# An antibody Fv against a Cytobacillus DUF7662 domain

The binder covers a surface made of two helical stretches, a short strand and neighbouring loops, where hydrophobic side chains lie beside acidic ones. The target is a DUF7662 domain-containing protein from Cytobacillus, possibly represented by a single domain.

Target sequence: MSNRNSKYEPLQNFLKFQKTKSIKMTFFEVEDILGFTLPKSAYEHEAWWDKSDSHTQSFAWKNAHFIAKPNLKEKKVEFVKHIED

Starting antibody Fv: VH: DVQLQESGPSLVKPSQTLSLTCSVTGDSIADNLWSWIRKFPGNRLEYMGYVDIGGKTYYNPSLKSRISITRDTSKNQYYLDLNSVTTEDTATYYCANLRKNYWGQGTLVTVSA VL: DIVLTQSPATLSVTPGNSVSLSCRASQSIVLFFHWYQQKSHESPRLLIKYALQLQSGIPSRFSGSGSGTDFTLSINSVETEDFGMYFCQQTRSLPYTFGGGTKLEIK

Backbone model:
Amino acid sequence: MSNRNSKYEPLQNFLKFQKTKSIKMTFFEVEDILGFTLPKSAYEHEAWWDKSDSHTQSFAWKNAHFIAKPNLKEKKVEFVKHIED
Amino acid sequence: DVQLQESGPSLVKPSQTLSLTCSVTGDSIADNLWSWIRKFPGNRLEYMGYVDIGGKTYYNPSLKSRISITRDTSKNQYYLDLNSVTTEDTATYYCANLRKNYWGQGTLVTVSA
Amino acid sequence: DIVLTQSPATLSVTPGNSVSLSCRASQSIVLFFHWYQQKSHESPRLLIKYALQLQSGIPSRFSGSGSGTDFTLSINSVETEDFGMYFCQQTRSLPYTFGGGTKLEIK
């Protein structure tokens, strides 16, 4: 399920408790949750934050039912809940 | 298996520089984010600042550029310098890594004539 | 700076009874909020991180609740080892800030 044995699991745990439809946080806050600094590609490429199954970090927000919307200029990301009825 | 230990003088005179060392064992200070936090008499806690993986720093504006945090990755140590101290700087000083929940034991520094 | 206001300042309780400690933030911090215990002459001990997440090694009688501005630490059936100071902390905005503390003492 969400058992990816991944260093990104702390972000999934944080997001699964969000009751709001969206949360905006800085990359610094994401790093606080993760316990390590994000890679350079997270700061430089919106594709790092996309929903691709080839990106192991994407399972952290996908498994919590969120879509990541980065703003690289502001070094922020908005996680928006994907509600399926 | 990770330990943080503060060391330095327990008594500092007003107007001098308070200098402390945090010695880290069981993890590398070259990675992550390493902080200083102090607890005043009366149980008020204050976040003082950090040094990060690239050696960049953040300082609490309340300290008005009196603060300097540096590191020596070869000794696995990081440091606090607080200049121009007054009696209001009397506190227990902690080194910490909040991201990994590491705390030192704390060291009481008294600022007195 | 985000101000955290803890209440009450002191809470007297007989062992075996349950208590709740309150912390209020001056603006929303979502879930970037943590609870610590600190006994005399010890460093802070993290109990709950991100408002809701009980840390490993912390007894299950401790639980956290809240989001946004109002946060609660609950201790079911207080034990004698639970007496001491409790601090809340926010990590939404630098500088990180702490509450003024609640002293939990024997009634």

Every structure and outcome here is computed, and none is measured. Numbering is sequential along each chain. Each variant derives from the baseline, the best design so far.

## The acidic helix and adjoining loop

The first variant combines heavy-chain Y50F with light-chain Y96N. These tyrosines respectively pack against target Phe28 and hydrogen-bond to target Asp32. Carrying both substitutions, the binder is predicted to attach far less firmly. Neither replacement keeps a steady contact, and light-chain Arg92 stops packing on target Glu29. These losses probably outweigh a new hydrogen bond from light-chain Tyr50 to Asp32.

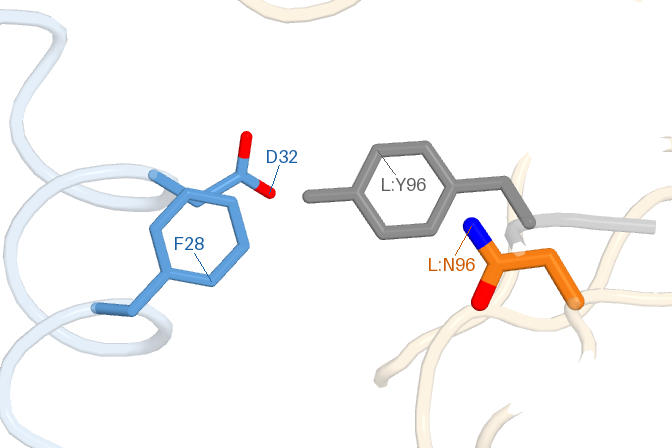
Light-chain Y96N near target Phe28 and Asp32, with the old side chain gray, the new one orange and target residues blue. Each close-up shows one of several predicted models, with close polar atoms joined by dashes; the text follows the consensus of the predictions, so the two can differ.

Heavy-chain R99G comes with light-chain F32L/Y50F/R92S. Arg99 forms salt bridges with target Glu31 and Asp32, and Arg92 with Glu29, while both rings lie against target Phe14 and Ile33. Predicted recognition is far poorer than in the baseline. No reliable pose emerges, plausibly because both charge partners of the acidic helix disappear.

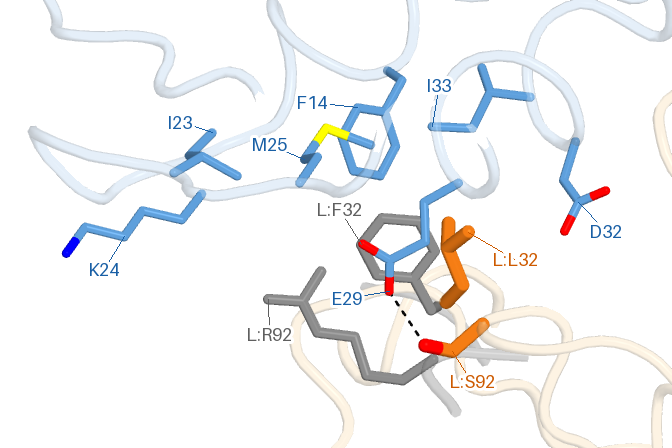
Light-chain F32L/R92S near target Phe14, Lys24, Met25 and Glu29.

Heavy-chain N32W replaces an asparagine hydrogen-bonded to the backbone of target Gly35. Judged against the baseline, the modelled hold is far looser. The binder cannot be placed with confidence, which suggests that a bulky indole cannot stand in for a small amide here.

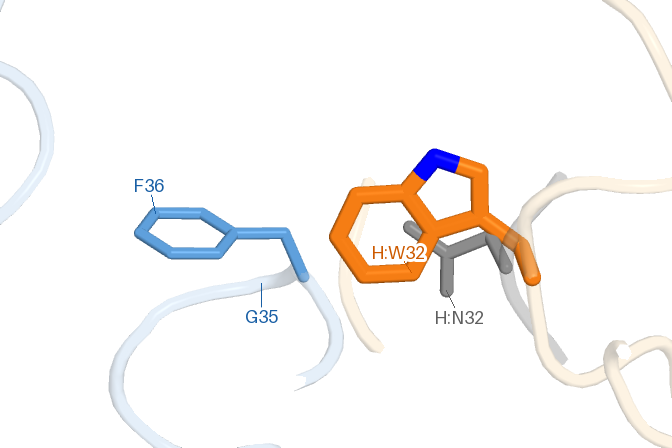
Heavy-chain N32W beside target Gly35 and Phe36.

Heavy-chain Y50H/R99E accompanies light-chain Y50R/L94Q. The tyrosines cover target Phe28 and the Phe14–Ile33 patch respectively, Arg99 pairs with the acidic helix, and Leu94 has no steady partner. This variant shows much poorer predicted binding. Its pose is uncertain, and repulsion between the new glutamate and target Glu31 and Asp32 is one possible cause.

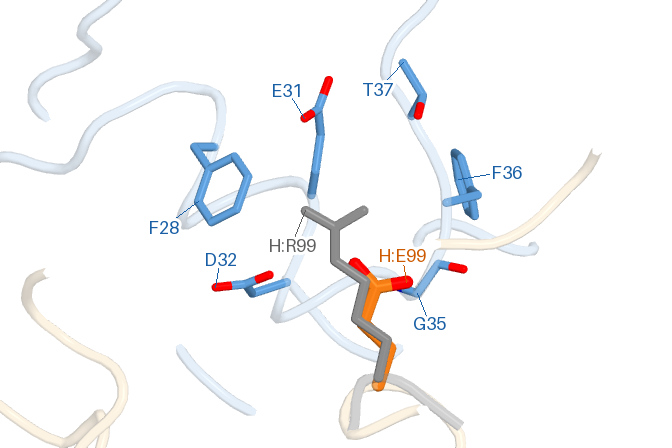
Heavy-chain R99E, laid onto the earlier pose, near target Glu31 and Asp32.

## The hydrophobic patch and its borders

Heavy-chain K100T is paired with light-chain Y50K. The lysine grazes target Gly35, while the tyrosine packs on target Phe14 and Ile33 and hydrogen-bonds to the backbone of Asp32 and Ile33. With both included, the binder is expected to fall far short of the baseline. No dependable pose results, perhaps because a flexible, charged chain covers this patch poorly.

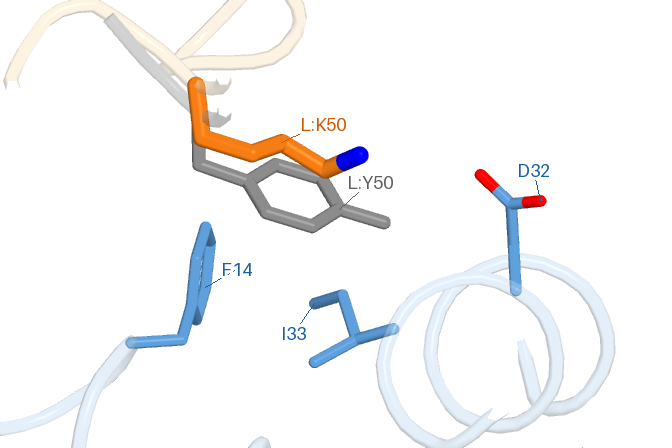
Light-chain Y50K near target Phe14, Asp32 and Ile33.

Light-chain Q53Y enlarges a residue that only brushes target Asn13, Phe14 and Phe17. If it is made, the binder is predicted to bind much worse. Yet the tyrosine packs on Asn13 and Phe17 and hydrogen-bonds to the backbone of Asn13 and Phe14, so the contacts do not explain the result.

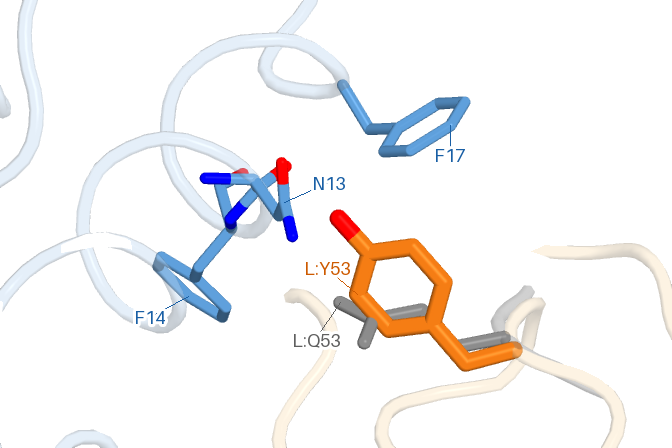
Light-chain Q53Y beside target Asn13, Phe14 and Phe17.

Heavy-chain K100Y and light-chain Y96R replace the light touch on target Gly35 and the hydrogen bond to target Asp32. Carrying them, the binder is expected to attach far less firmly. The new tyrosine finds no steady partner, and the arginine merely skims Phe28 and Asp32. Heavy-chain Arg99 loses its Asp32 salt bridge, and light-chain contacts with target Ile23 and the Ile33 backbone lapse, suggesting that added positive charge can unsettle the existing arrangement.

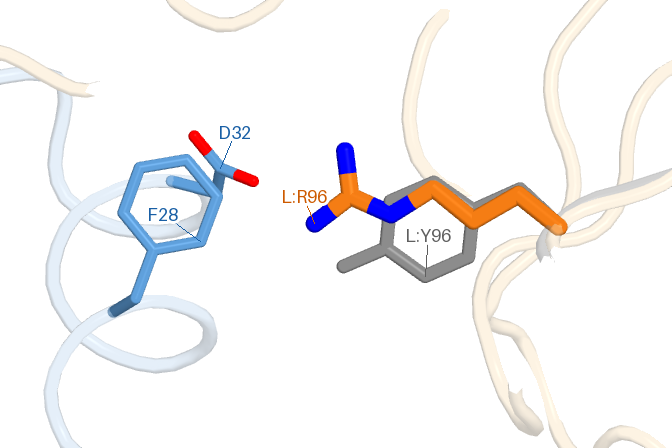
Light-chain Y96R near target Phe28 and Asp32, with the old binder laid onto the new pose.

Heavy-chain Y50V and light-chain L31I alter residues resting on target Phe28 and on target Phe14 and Phe17, respectively. Computed recognition is far poorer than in the baseline. The pose is unresolved; either the lost ring or isoleucine's branching near the backbone could spoil the fit.

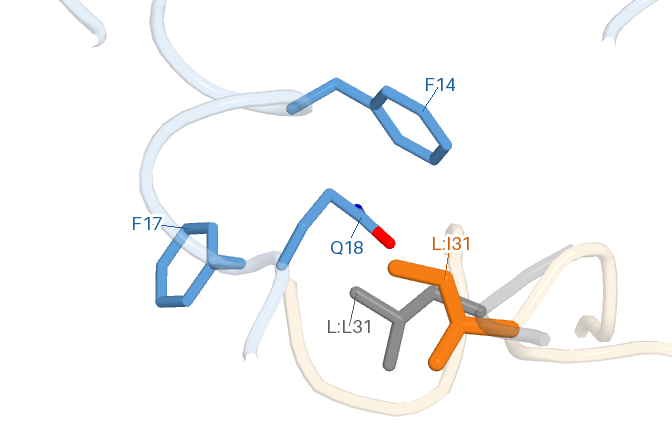
Light-chain L31I near target Phe14, Phe17 and Gln18.

Heavy-chain I53D comes with light-chain L52V. The isoleucine barely reaches target Thr37, and the leucine packs on target Phe17. Against the baseline, the predicted hold is firmer. Aspartate hydrogen-bonds to Thr37 while valine retains Phe17. Closer engagement of the loop may help, although neither substitution is tested alone. Both enter the baseline.

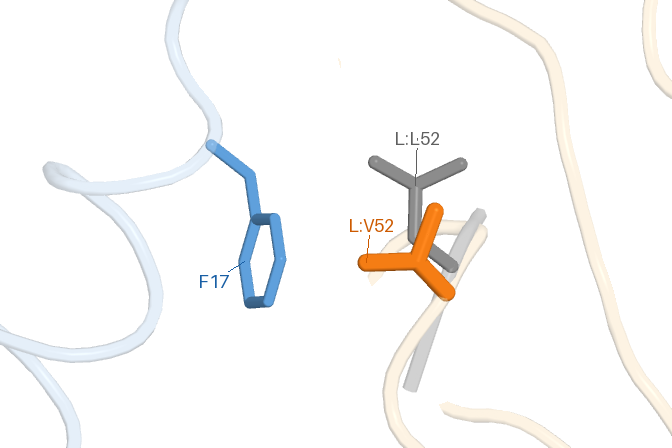
Light-chain L52V beside target Phe17.

## The strand and the central light-chain contacts

Light-chain V30F/L31I/F32P/R92N changes a broad contact area. Val30 touches target Ile23, Leu31 covers Phe14 and Phe17, Phe32 meets Phe14, Met25 and Glu29, and Arg92 engages Glu29 and the Lys24 backbone. The variant shows far poorer predicted binding. No convincing pose remains, plausibly because aromatic packing and a salt bridge are removed together.

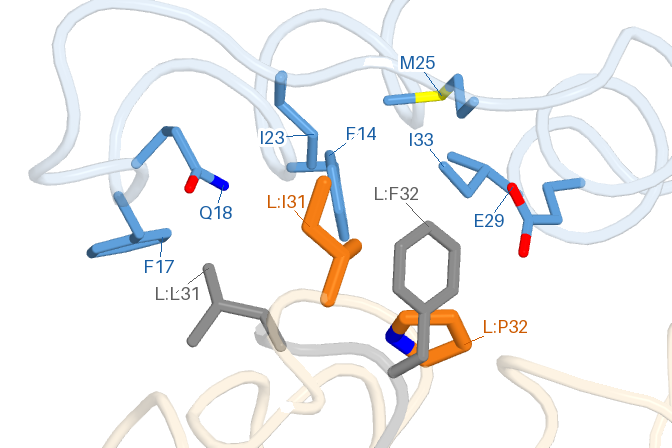
Light-chain L31I/F32P, laid onto the earlier pose, near target Phe14, Phe17, Met25 and Glu29.

Light-chain T91L replaces a threonine in marginal contact with target Glu29. As long as it is included, the binder is expected to outbind the baseline. Leucine only grazes Glu29 and Asp32, but heavy-chain Arg99 gains packing on target Gly35, and light-chain Leu94 on target Phe28. The benefit therefore seems indirect, perhaps through better seating of neighbouring loops. T91L is carried forward.

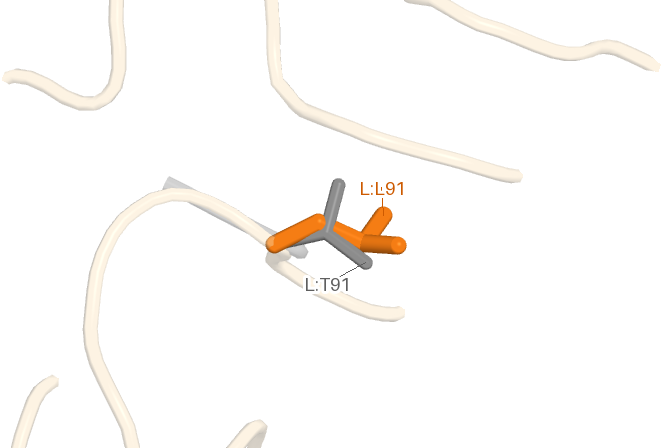
Light-chain T91L, with no target residue close enough to be drawn.

Light-chain Y50H exchanges the ring that covers target Phe14 and Ile33 and hydrogen-bonds to the target backbone. With this change, the binder is predicted to bind much worse. Histidine keeps both packing partners but loses the hydrogen bonds, and light-chain Gln53 no longer packs on target Phe17. A smaller, more polar ring probably suits this hydrophobic patch poorly.

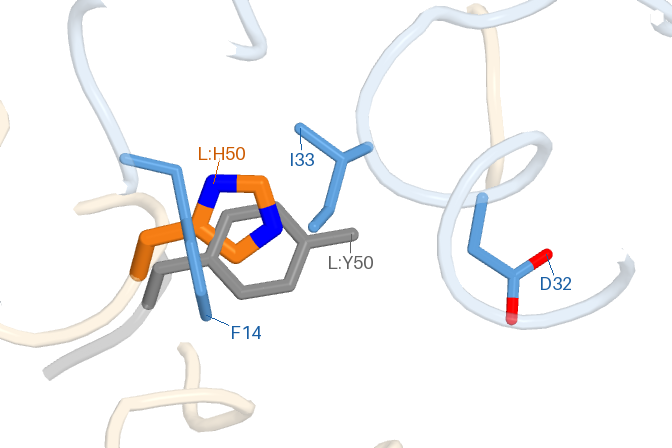
Light-chain Y50H near target Phe14, Asp32 and Ile33.

Heavy-chain N32Q/L33I joins light-chain F32Y/Y50N. The heavy-chain residues contact target Gly35 and Phe28, while the light-chain rings together span target Phe14, Ile23, Met25, Glu29 and Ile33. So changed, the binder is expected to attach far less firmly. Its placement is unreliable. Losing the tyrosine ring is a likely contributor, though the other substitutions may share responsibility.

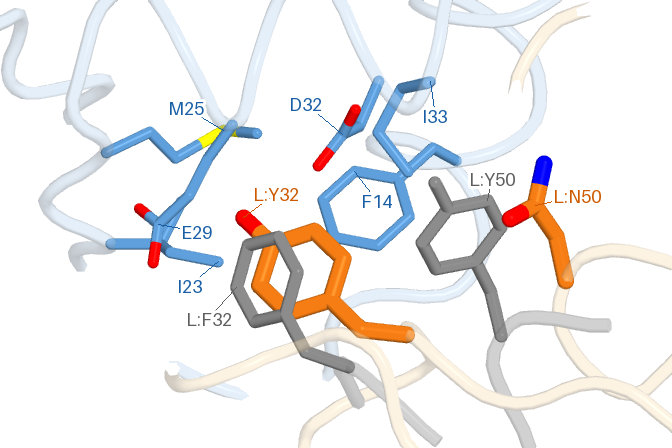
Light-chain F32Y/Y50N near target Phe14, Met25, Glu29 and Ile33.

## Contacts across both chains

Heavy-chain L33V/D53H is combined with light-chain V30E/P95R. Leu33 packs on target Phe28, Asp53 hydrogen-bonds to target Thr37, Val30 touches target Ile23, and Pro95 has no steady partner. Predicted recognition is improved over the baseline. Valine and glutamate keep their predecessors' contacts, histidine packs on Thr37 in place of the hydrogen bond, and arginine makes no lasting contact. These similar contacts leave the gain unexplained. All four substitutions join the baseline.

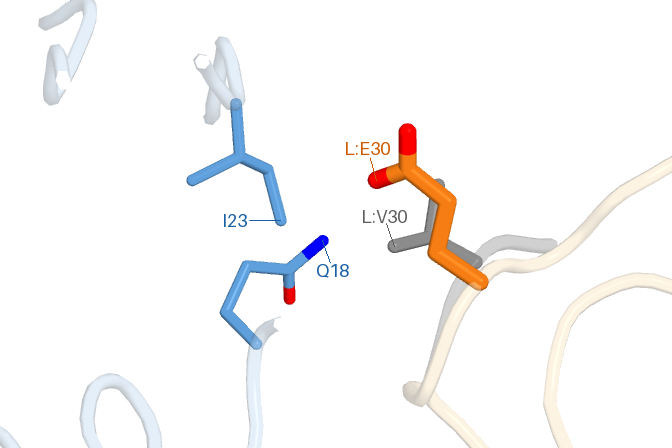
Light-chain V30E near target Gln18 and Ile23.

Heavy-chain Y50V/R99V/K100Q accompanies light-chain L31I. Tyr50 rests on target Phe28, Lys100 skims Gly35, and Leu31 covers Phe14 and Phe17. Arg99 forms its salt bridges and now also hydrogen-bonds to the Phe28 backbone. The modelled hold is far looser than the baseline's. No trustworthy pose is found. Valine cannot reproduce arginine's polar contacts, but Y50V and L31I have already proved unfavorable as a pair.

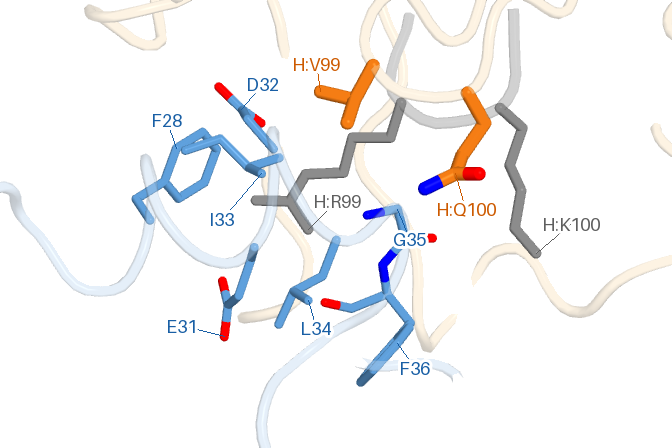
Heavy-chain R99V/K100Q, laid onto the earlier pose, near target Phe28, Glu31, Asp32 and Gly35.

Heavy-chain Y50H and light-chain Y50F change the tyrosines on target Phe28 and on the Phe14–Ile33 patch, the latter also bonded to the target backbone. The variant shows essentially unchanged predicted binding. Both rings keep their packing, although the backbone hydrogen bonds disappear. Light-chain Glu30 gains a hydrogen bond to target Gln18, and light-chain Phe32 trades target Ile23 for Ile33. At light-chain position 50, the six-membered ring thus appears more important than the hydroxyl, though these gains may compensate. The baseline stays.

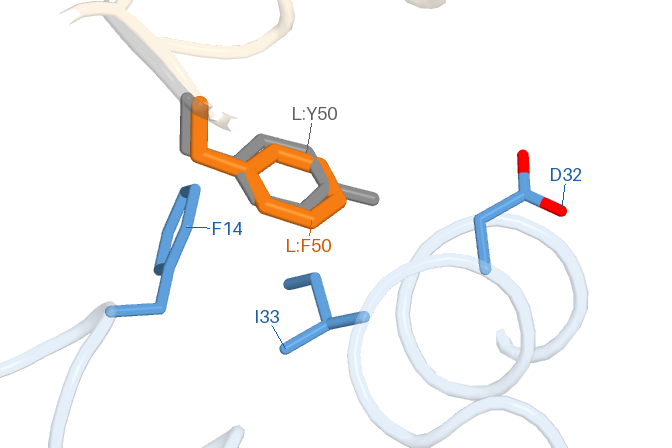
Light-chain Y50F near target Phe14, Asp32 and Ile33.

Heavy-chain R99Y/K100E comes with light-chain Q53H/L94Y. Arg99 pairs with target Glu31 and Asp32, Lys100 grazes Gly35, Gln53 packs on Phe17, and Leu94 on Phe28. With these included, the binder is expected to underperform the baseline by a wide margin. The new rings all pack on the target, but glutamate has no steady contact, the Arg99 salt bridges vanish, and heavy-chain Asn32 loses its bond to Gly35. Packing apparently cannot replace these polar interactions.

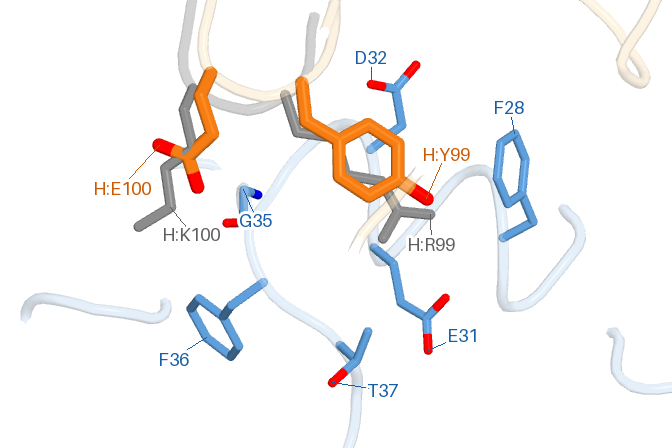
Heavy-chain R99Y/K100E near target Glu31, Asp32 and Gly35.

## What the target asks of a binder

The best design carries heavy-chain L33V/I53H and light-chain V30E/L52V/T91L/P95R. Its interface is confidently modelled, and it is predicted to bind far better than the starting Fv.

Final sequence: VH: DVQLQESGPSLVKPSQTLSLTCSVTGDSIADNVWSWIRKFPGNRLEYMGYVDHGGKTYYNPSLKSRISITRDTSKNQYYLDLNSVTTEDTATYYCANLRKNYWGQGTLVTVSA VL: DIVLTQSPATLSVTPGNSVSLSCRASQSIELFFHWYQQKSHESPRLLIKYAVQLQSGIPSRFSGSGSGTDFTLSINSVETEDFGMYFCQQLRSLRYTFGGGTKLEIK

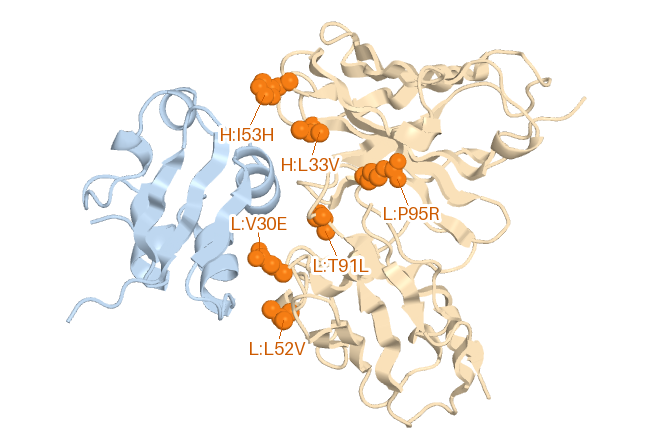
The final complex, with the target pale blue, the binder pale orange and side chains differing from the start as orange spheres.

The predictions favor arginines at heavy-chain 99 and light-chain 92, facing target Glu29, Glu31 and Asp32, with light-chain Tyr96 also bonding to Asp32. The target's hydrophobic patch around Phe14, Phe17 and Ile33 suits light-chain Leu31, Phe32 and a tyrosine, or possibly phenylalanine, at 50. Target Phe28 is best met by a ring at heavy-chain 50 with aliphatic neighbours, and the Gly35 backbone by the small amide of heavy-chain Asn32. Most of these preferences are inferred from combined substitutions.

Improvements in predicted binding come from peripheral or supporting positions, with leucine at light-chain 91 the only individually demonstrated gain. The predictions argue against removing the arginines, placing tryptophan at heavy-chain 32 or tyrosine at light-chain 53, and putting histidine or a non-aromatic polar residue at light-chain 50.